A phenylalanine sits on a loop of our target, a Cupin 2 conserved barrel domain-containing protein from the Terrabacteria group, and all three helices of an 86-residue minibinder gathered around it. The structures and binding effects described here were all computed, and none was measured.

Target sequence: MSQVATTDVTVAAIDEMEPIHGGLARRARATLGVSAWGMQVLTLPPNWEGYPEHNHDETAFDPNQEEVYIPLTGSATLVAGEQRFELVPGTIARVGPQQQRRILPGPDGIRFVALGGRPGAFEAPGWTELGAPPPMPE

Starting binder: GRPSGAMSLSPEAMRKIIQIFRAAEAAIKTHGFDSPEAKAKSAKAKRVLDYYSDSVFAYSQSELLSEEEQKVLRIAIFTSNDTPEQ

Co-folded model of the target and the binder:
């Protein structure tokens, strides 16, 4: 039986990942071999208005997805109903599956990581990681 | 193997692709996303989207399609998160 010493680590430069949709998105999940969530890197041009308002409810191609957006460069406005949030490097946003959202890249465009996963798929010990009160302090 | 040439498909061929996306949405809405019918239609829609990804993006911005047709394509693009195949 072959004993090939391997390291279970995959590293890839974003610009070497497989481009799709004319280069708008890069297949980070497939390139890295992630099996637990969806993952793309998106590069939206300056002031681009082609990012539609949408959600990930039960009717989406990847339905029932909560999403996390991690800006890498540039900036954008995340529009959710009547609320607007700035997406800039150093901020992270979560959007629930039912939330209509739109991303409006700013004058420098935006590059960001988008993660998608089904709510409740992650089982963590204790609810304290989600801001629950600490157990009996002393 | 993905086709090169983002506009190599005719608008009529792209409208057939749009019908595949619409059929997947309708099956999910009618039967639920975990149903065998919705899974089959979604898998076909995802394979088509993957195979023709450059053409779908180009047509999503093309006056050769109506605004509503362009929006169907954009929604398909942005509601797909490169999830693992099942």
């Amino acid at each position: 039986m072959s004993q090939v010493a391997t390291t279970d680590v995959t590293v890839a430069a974003i610009d070497e990942m497989e481009p799709i949709h004319g280069g708008l998105a890069r297949r980070a999940r497939a390139t890295l071999g992630v099996s637990a969530w969806g993952m793309q890197v998106l590069t939206l041009p300056p002031n681009w208005e082609g990012y539609p308002e949408h959600n990930h409810d039960e009717t989406a191609f990847d339905p029932n997805q909560e999403e996390v957006y991690i800006p890498l460069t540039g900036s954008a406005t995340l529009v959710a109903g009547e609320q607007r949030f700035e997406l800039v490097p150093g901020t992270i946003a979560r959007v629930g599956p039912q939330q209509q959202r739109r991303i409006l890249p700013g004058p420098d465009g935006i590059r960001f990581v988008a993660l998608g996963g089904r709510p409740g798929a992650f089982e963590a010990p204790g609810w304290t990681e989600l801001g629950a009160p600490p157990p009996m302090p002393e | 193997g993905r086709p090169s040439g983002a506009m190599s498909l005719s608008p009529e061929a792209m409208r057939k692709i749009i019908q595949i996306f619409r059929a997947a949405e309708a099956a999910i809405k009618t039967h639920g996303f975990d149903s065998p019918e919705a899974k089959a239609k979604s898998a076909k829609a995802k394979r088509v989207l993957d195979y023709y990804s450059d053409s779908v993006f180009a047509y999503s911005q093309s006056e050769l399609l109506s605004e509503e047709e362009q929006k169907v394509l954009r929604i398909a693009i942005f509601t797909s998160n490169d999830t693992p195949e099942q």

That phenylalanine was the target's F61. Elsewhere, binder helices 2 and 3 covered the target's H21, L24 and W48, while the binder's tail ran past target residues M39, Q40 and E67. A script chose the mutations, applying each step to the current lead, the best design so far.

The T83S variant was predicted to bind about as well as the start, which remained the lead. Serine kept this tail position's hydrogen bond to the target's D62 but gave up the packing against it, suggesting that threonine's methyl group added little.

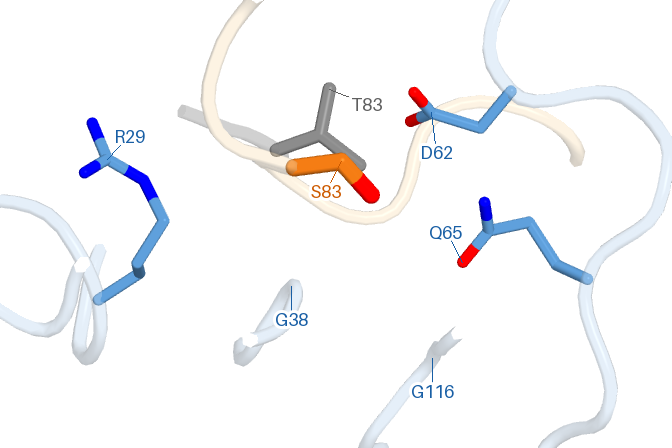
T83S near target residues R29, D62 and Q65, with the old side chain gray, the new one orange and the target blue. These views use one predicted model apiece and draw its polar contacts as dashes; the discussion ignores those that don't recur across predictions.

Versus the current lead, R74I with N81Y was predicted to bind better. On helix 3, isoleucine kept arginine's contact with the target's P52 and traded G50 for W48. In the tail, tyrosine lost a backbone hydrogen bond to the target's M39, but lay against G38, M39, Q40 and G116 and still bonded to E67. Either gain in nonpolar contact could have helped, and both mutations were carried forward.

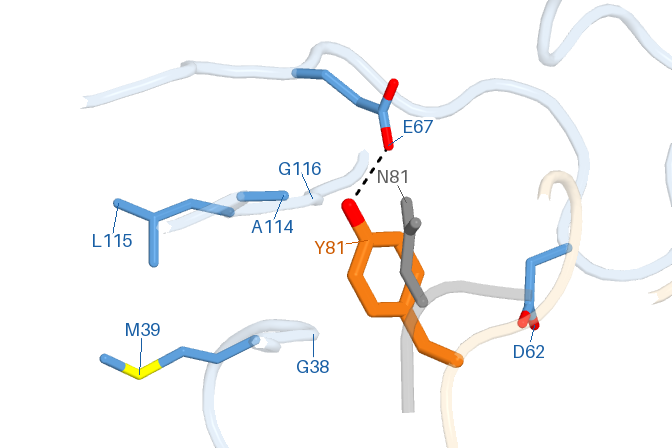
N81Y among target residues G38, M39, E67 and G116.

The modeled complex suggested that R2E with S53Q loosened binding. The binder's R2 had formed a salt bridge with the target's E18, whereas glutamate found no steady partner. On helix 2, glutamine still touched the target's I20 but lost serine's hydrogen bonds to H21. Either loss could explain the result, and the pair was dropped.

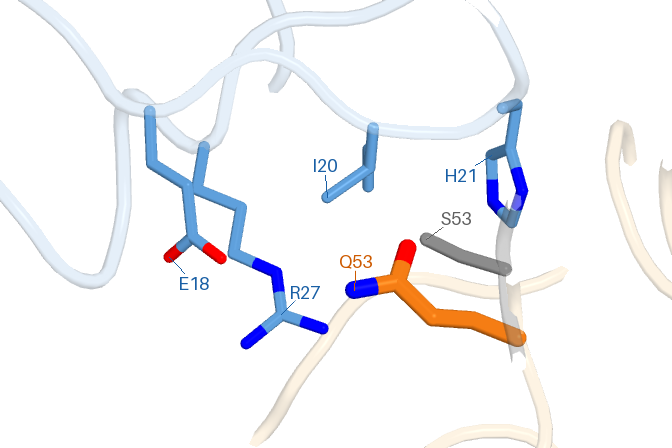
S53Q beside the target's I20 and H21.

Next came S53L with S80N, and the result was a far looser predicted binder. Leucine cannot make serine's side-chain hydrogen bond to the target's H21 backbone, while the binder's S80 had only grazed target residues Q40, H56, F61 and D62. The variant could not be placed reliably, so its contacts were unknown, and the lead stood.

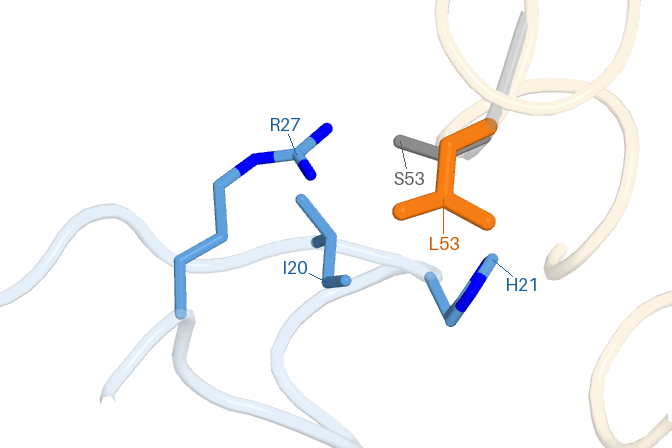
S53L overlaid on the lead's pose, near the target's I20, H21 and R27.

For the variant with D50Q and F57V, predicted binding was worse. Glutamine exchanged a salt bridge to the target's R27 for contact with I20. Further along helix 2, valine still met the target's H21 and L24 but fell short of W48, which the phenylalanine ring had reached. The lost charge, the lost reach or both may have mattered, and neither mutation was kept.

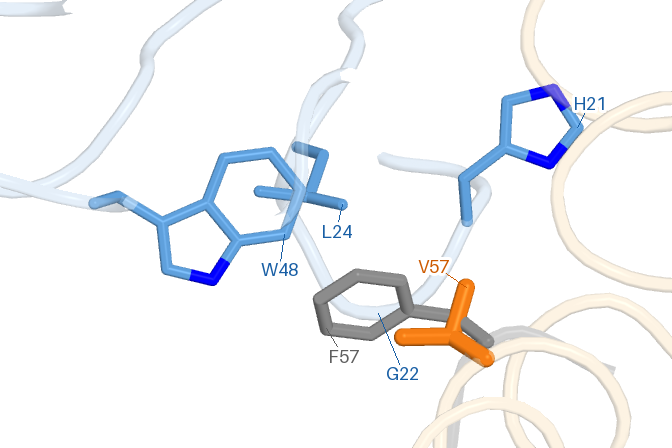
F57V facing the target's H21, L24 and W48.

Against the current lead, S80Y with P84R was expected to bind worse. Both tail positions had made only faint contact. Tyrosine now leaned on the target's F61, and arginine formed a salt bridge with the target's E18 while coming close to the positively charged R27. That repulsion, or the loss of contact between binder A45 and target F61, may have outweighed the gains. The lead was unchanged.

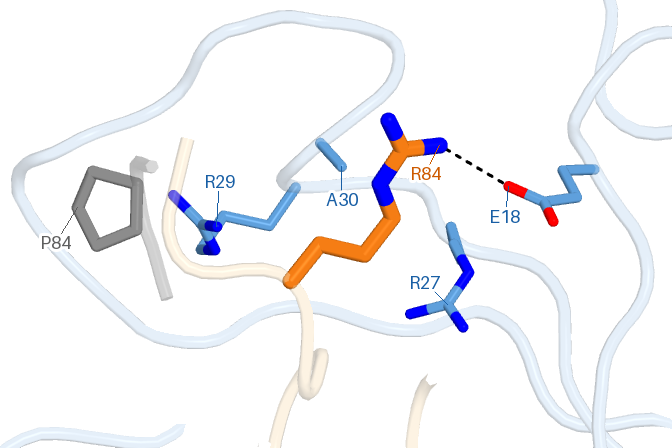
P84R near the target's E18, R27 and R29, with the old binder overlaid on the new pose.

Modeling indicated that I77Q with F78Q loosened binding greatly. These helix 3 residues had covered the target's H21 and its patch of L24, W48, Y51, P52 and H54, respectively. No dependable pose emerged, but polar amides plausibly suited this largely nonpolar surface poorly. The pair was discarded.

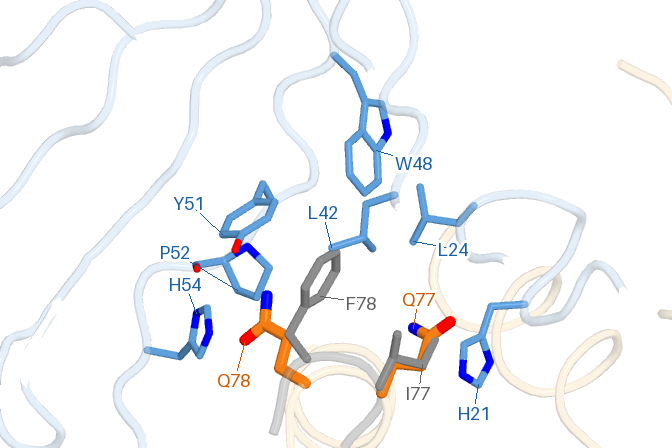
I77Q and F78Q overlaid on the lead's pose, by the target's H21, W48, Y51 and P52.

The next step combined A45S with S53H and gave a weaker predicted binder, which was set aside. Serine at 45 touched the target's F61 as alanine had. Histidine kept a hydrogen bond to the target's H21 backbone but no longer nestled against that residue, and binder F57 lost target W48. The bulkier side chain may have nudged helix 2 out of place.

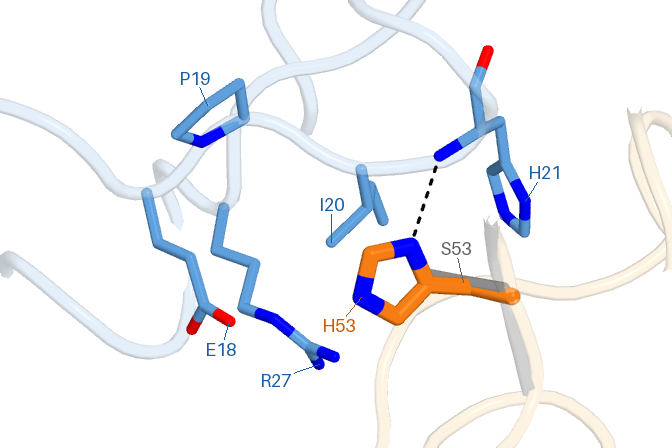
S53H next to the target's P19, I20 and H21.

With Y81K and Q86R, the interface was predicted to bind worse. Lysine formed a salt bridge with the target's E67 and regained the backbone bond to M39, but lost tyrosine's packing against M39, Q40 and G116. Binder position 86 had no lasting contact before or after. Perhaps the salt bridge did not repay the cost of partly burying a charge. Neither mutation stayed.

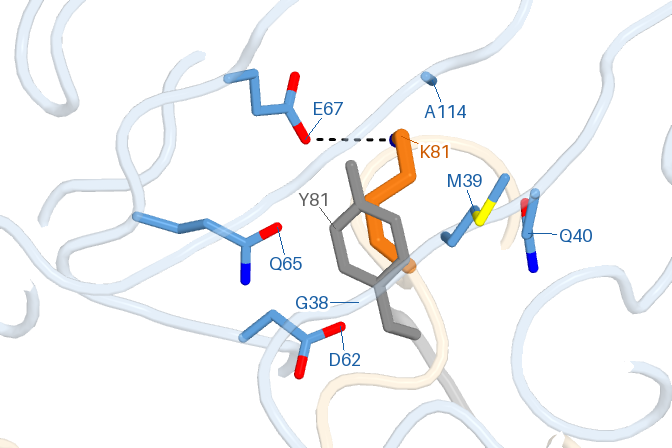
Y81K among the target's G38, M39, E67 and A114.

Compared with the current lead, S53W alone bound worse in the prediction and was dropped. Tryptophan still rested on the target's I20 and H21, but serine's hydrogen bonds to H21 vanished. Like the earlier replacements here, this pointed to a need for a small hydrogen-bonding side chain close to the target's backbone.

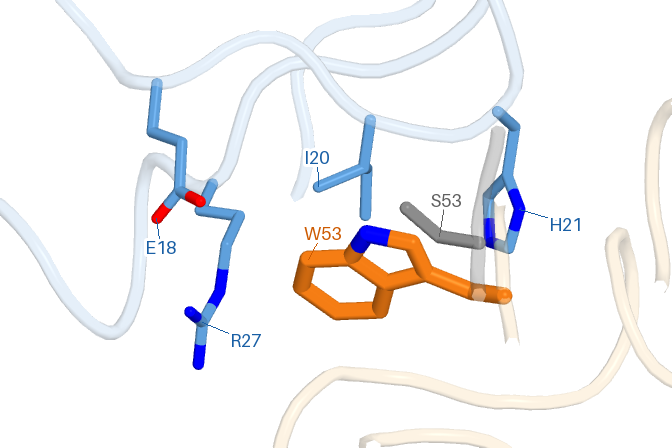
S53W alongside the target's I20, H21 and R27.

The computed complex suggested that Y81L with T83I weakened binding. Leucine stayed against the target's Q40 and G116 but could not replace tyrosine's hydrogen bond to E67. Isoleucine gained contact with the target's G38, D62, Q65 and G116, while a backbone bond to R29 disappeared. Putting greasy groups beside acidic residues may have been costly, and the lead held.

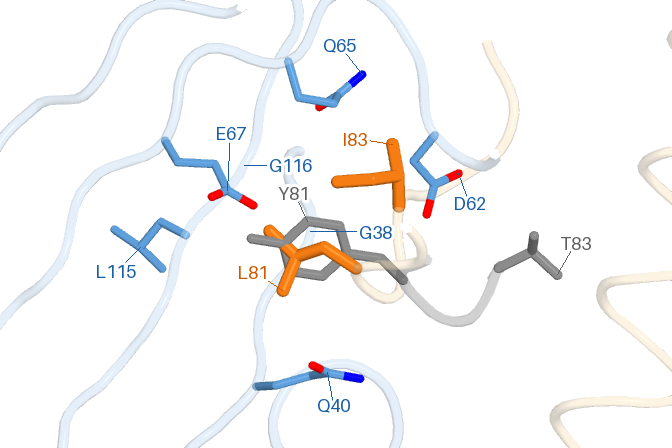
Y81L and T83I near the target's Q40, D62, Q65 and E67.

E25D was evaluated next, and its predicted binding about matched the current lead's, so it was not adopted. On helix 1, glutamate had merely brushed the target's F61, and aspartate brushed T59. With the charge preserved, little seemed to be at stake.

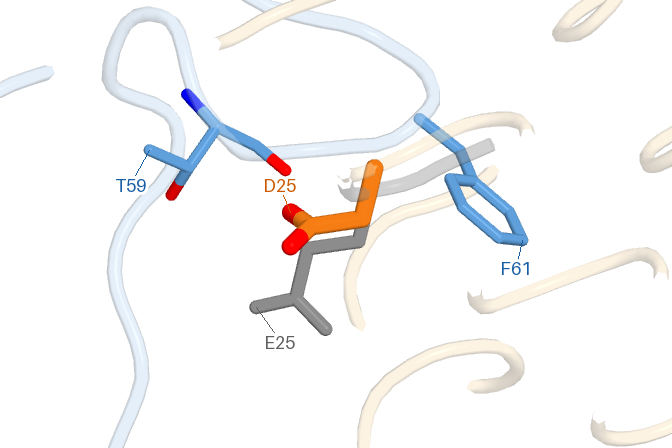
E25D beside the target's T59 and F61.

For F57S with S80K, computed binding was far worse. Serine removed the ring that had spanned the target's H21, L24 and W48, and lysine put a long, charged chain where a small one had sat. Without a trustworthy pose, the contacts could not say which mattered more. Both were left behind.

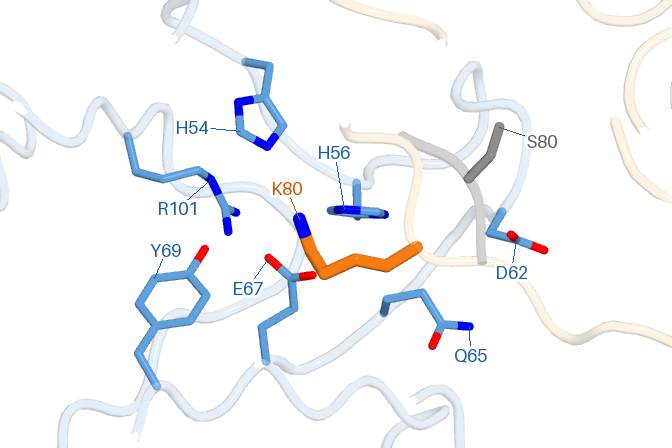
S80K overlaid on the lead's pose, among the target's H54, H56, D62 and E67.

Versus the current lead, F33I was predicted to bind about equally well, and the lead stayed. This loop residue kept its contact with the target's P63 and let go of E58, so an aromatic ring appeared dispensable here.

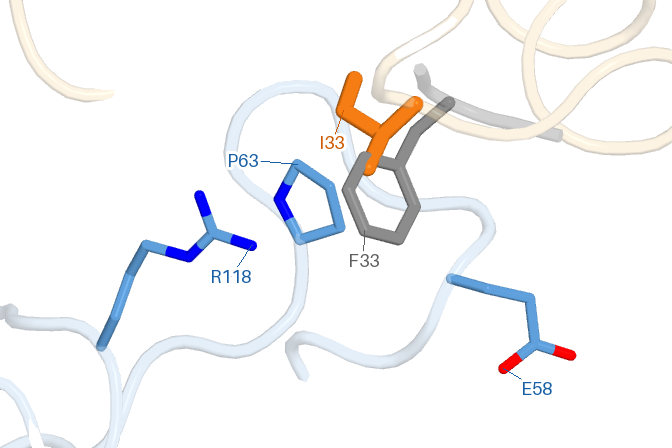
F33I near the target's E58, P63 and R118.

The modeled complex suggested that F78A with Y81N tightened binding. Alanine gave up the target's L24 and W48 and a backbone bond to H56, yet held on to Y51, P52 and H54. The restored asparagine swapped tyrosine's packing for hydrogen bonds to the target's M39 backbone and Q40, while keeping those to D62 and E67. This step alone could not divide the credit, and the pair became part of the lead.

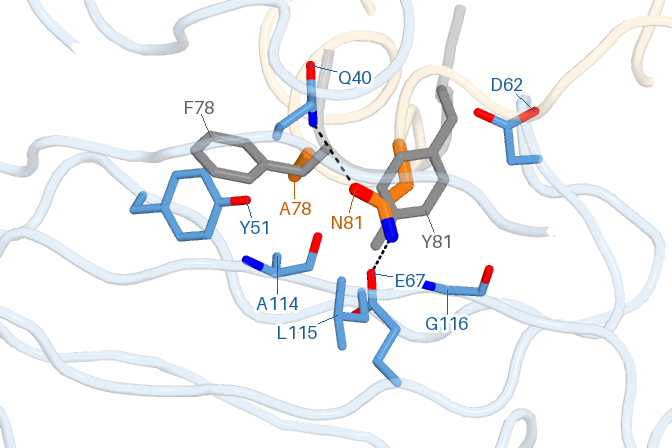
F78A and Y81N with the target's Q40, Y51, D62 and E67.

Then came E25H with I77V, giving a looser predicted binder that was not kept. Histidine settled against the target's T59, which glutamate had only skimmed, and valine still met the target's H21 as isoleucine had. Binder D34 even gained a salt bridge to target R118, so the contacts did not explain the decline.

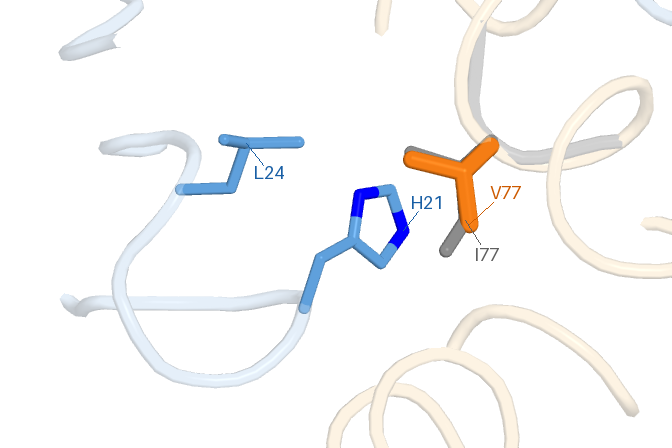
I77V beside the target's H21 and L24.

For the I28V variant, predicted binding was better, and it became the lead. The shorter helix 1 side chain kept the target's E58 and T59 and added A60. Binder E25 gained a hydrogen bond to that alanine's backbone, and binder D34 paired with target R118, although binder T79 lost contacts with the target's A60 and F61. Trimming a carbon may have let the helix sit closer to the loop.

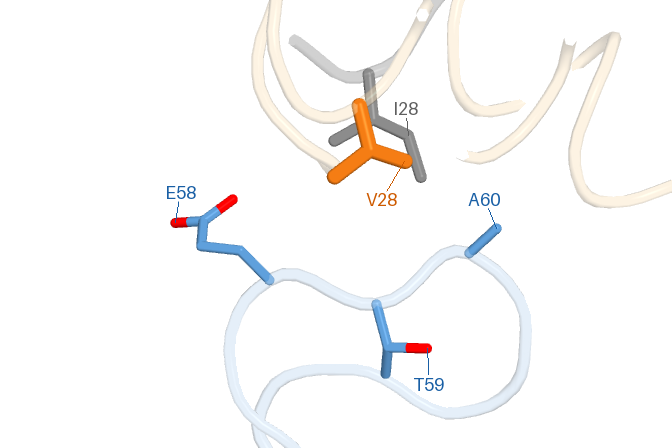
I28V against the target's E58, T59 and A60.

Relative to the current lead, A78F was predicted to bind worse, so alanine stayed. The ring recovered the target's L24 and W48 and the backbone bond to H56, while binder T83 lost target Q65. This isolated position 78 and favored alanine despite its sparser contacts. The ring may have crowded the site, though the contacts alone did not show why.

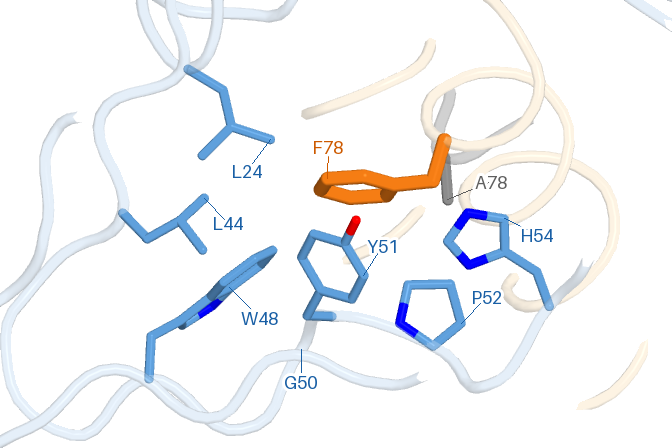
A78F among the target's L24, W48, Y51, P52 and H54.

The best design overall carried I28V, R74I and F78A, and was predicted to bind far better than the start.

Final binder: GRPSGAMSLSPEAMRKIIQIFRAAEAAVKTHGFDSPEAKAKSAKAKRVLDYYSDSVFAYSQSELLSEEEQKVLIIAIATSNDTPEQ

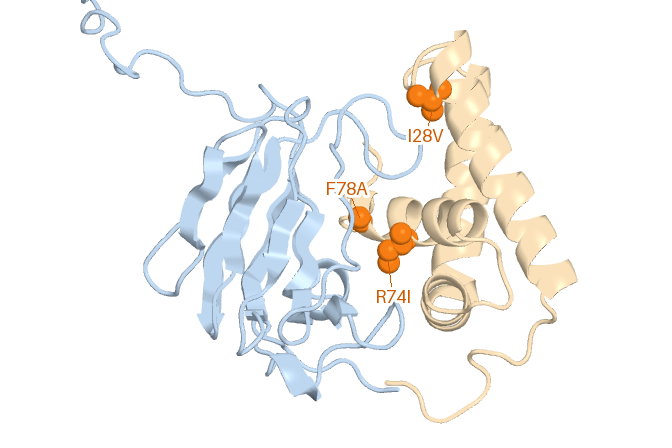
The whole final complex, with the target pale blue, the binder pale orange and the side chains that differ from the start as orange spheres.

So what did this target want? The predictions favored a binder that cradled the target's F61 with F21, A45, K46, L49 and A76, with valine rather than isoleucine at binder position 28 against the same loop. Around the target's H21 and W48, they favored a small hydrogen-bonding serine at binder position 53 and a compact alanine at 78. Phenylalanine at 57 and isoleucines at 74 and 77 completed that nonpolar face, though these were only changed in pairs with other mutations.

In the binder's tail, the favored designs had a small serine at 80 and a neutral side chain at 81 able to hydrogen-bond to the target's E67. They also kept salt bridges from binder R2 and D50 to target E18 and R27, respectively. The predictions argued against bulk at binder positions 53 and 78 and, less directly, against enlarging 80, shrinking 57, making 77 and 78 polar or breaking those salt bridges.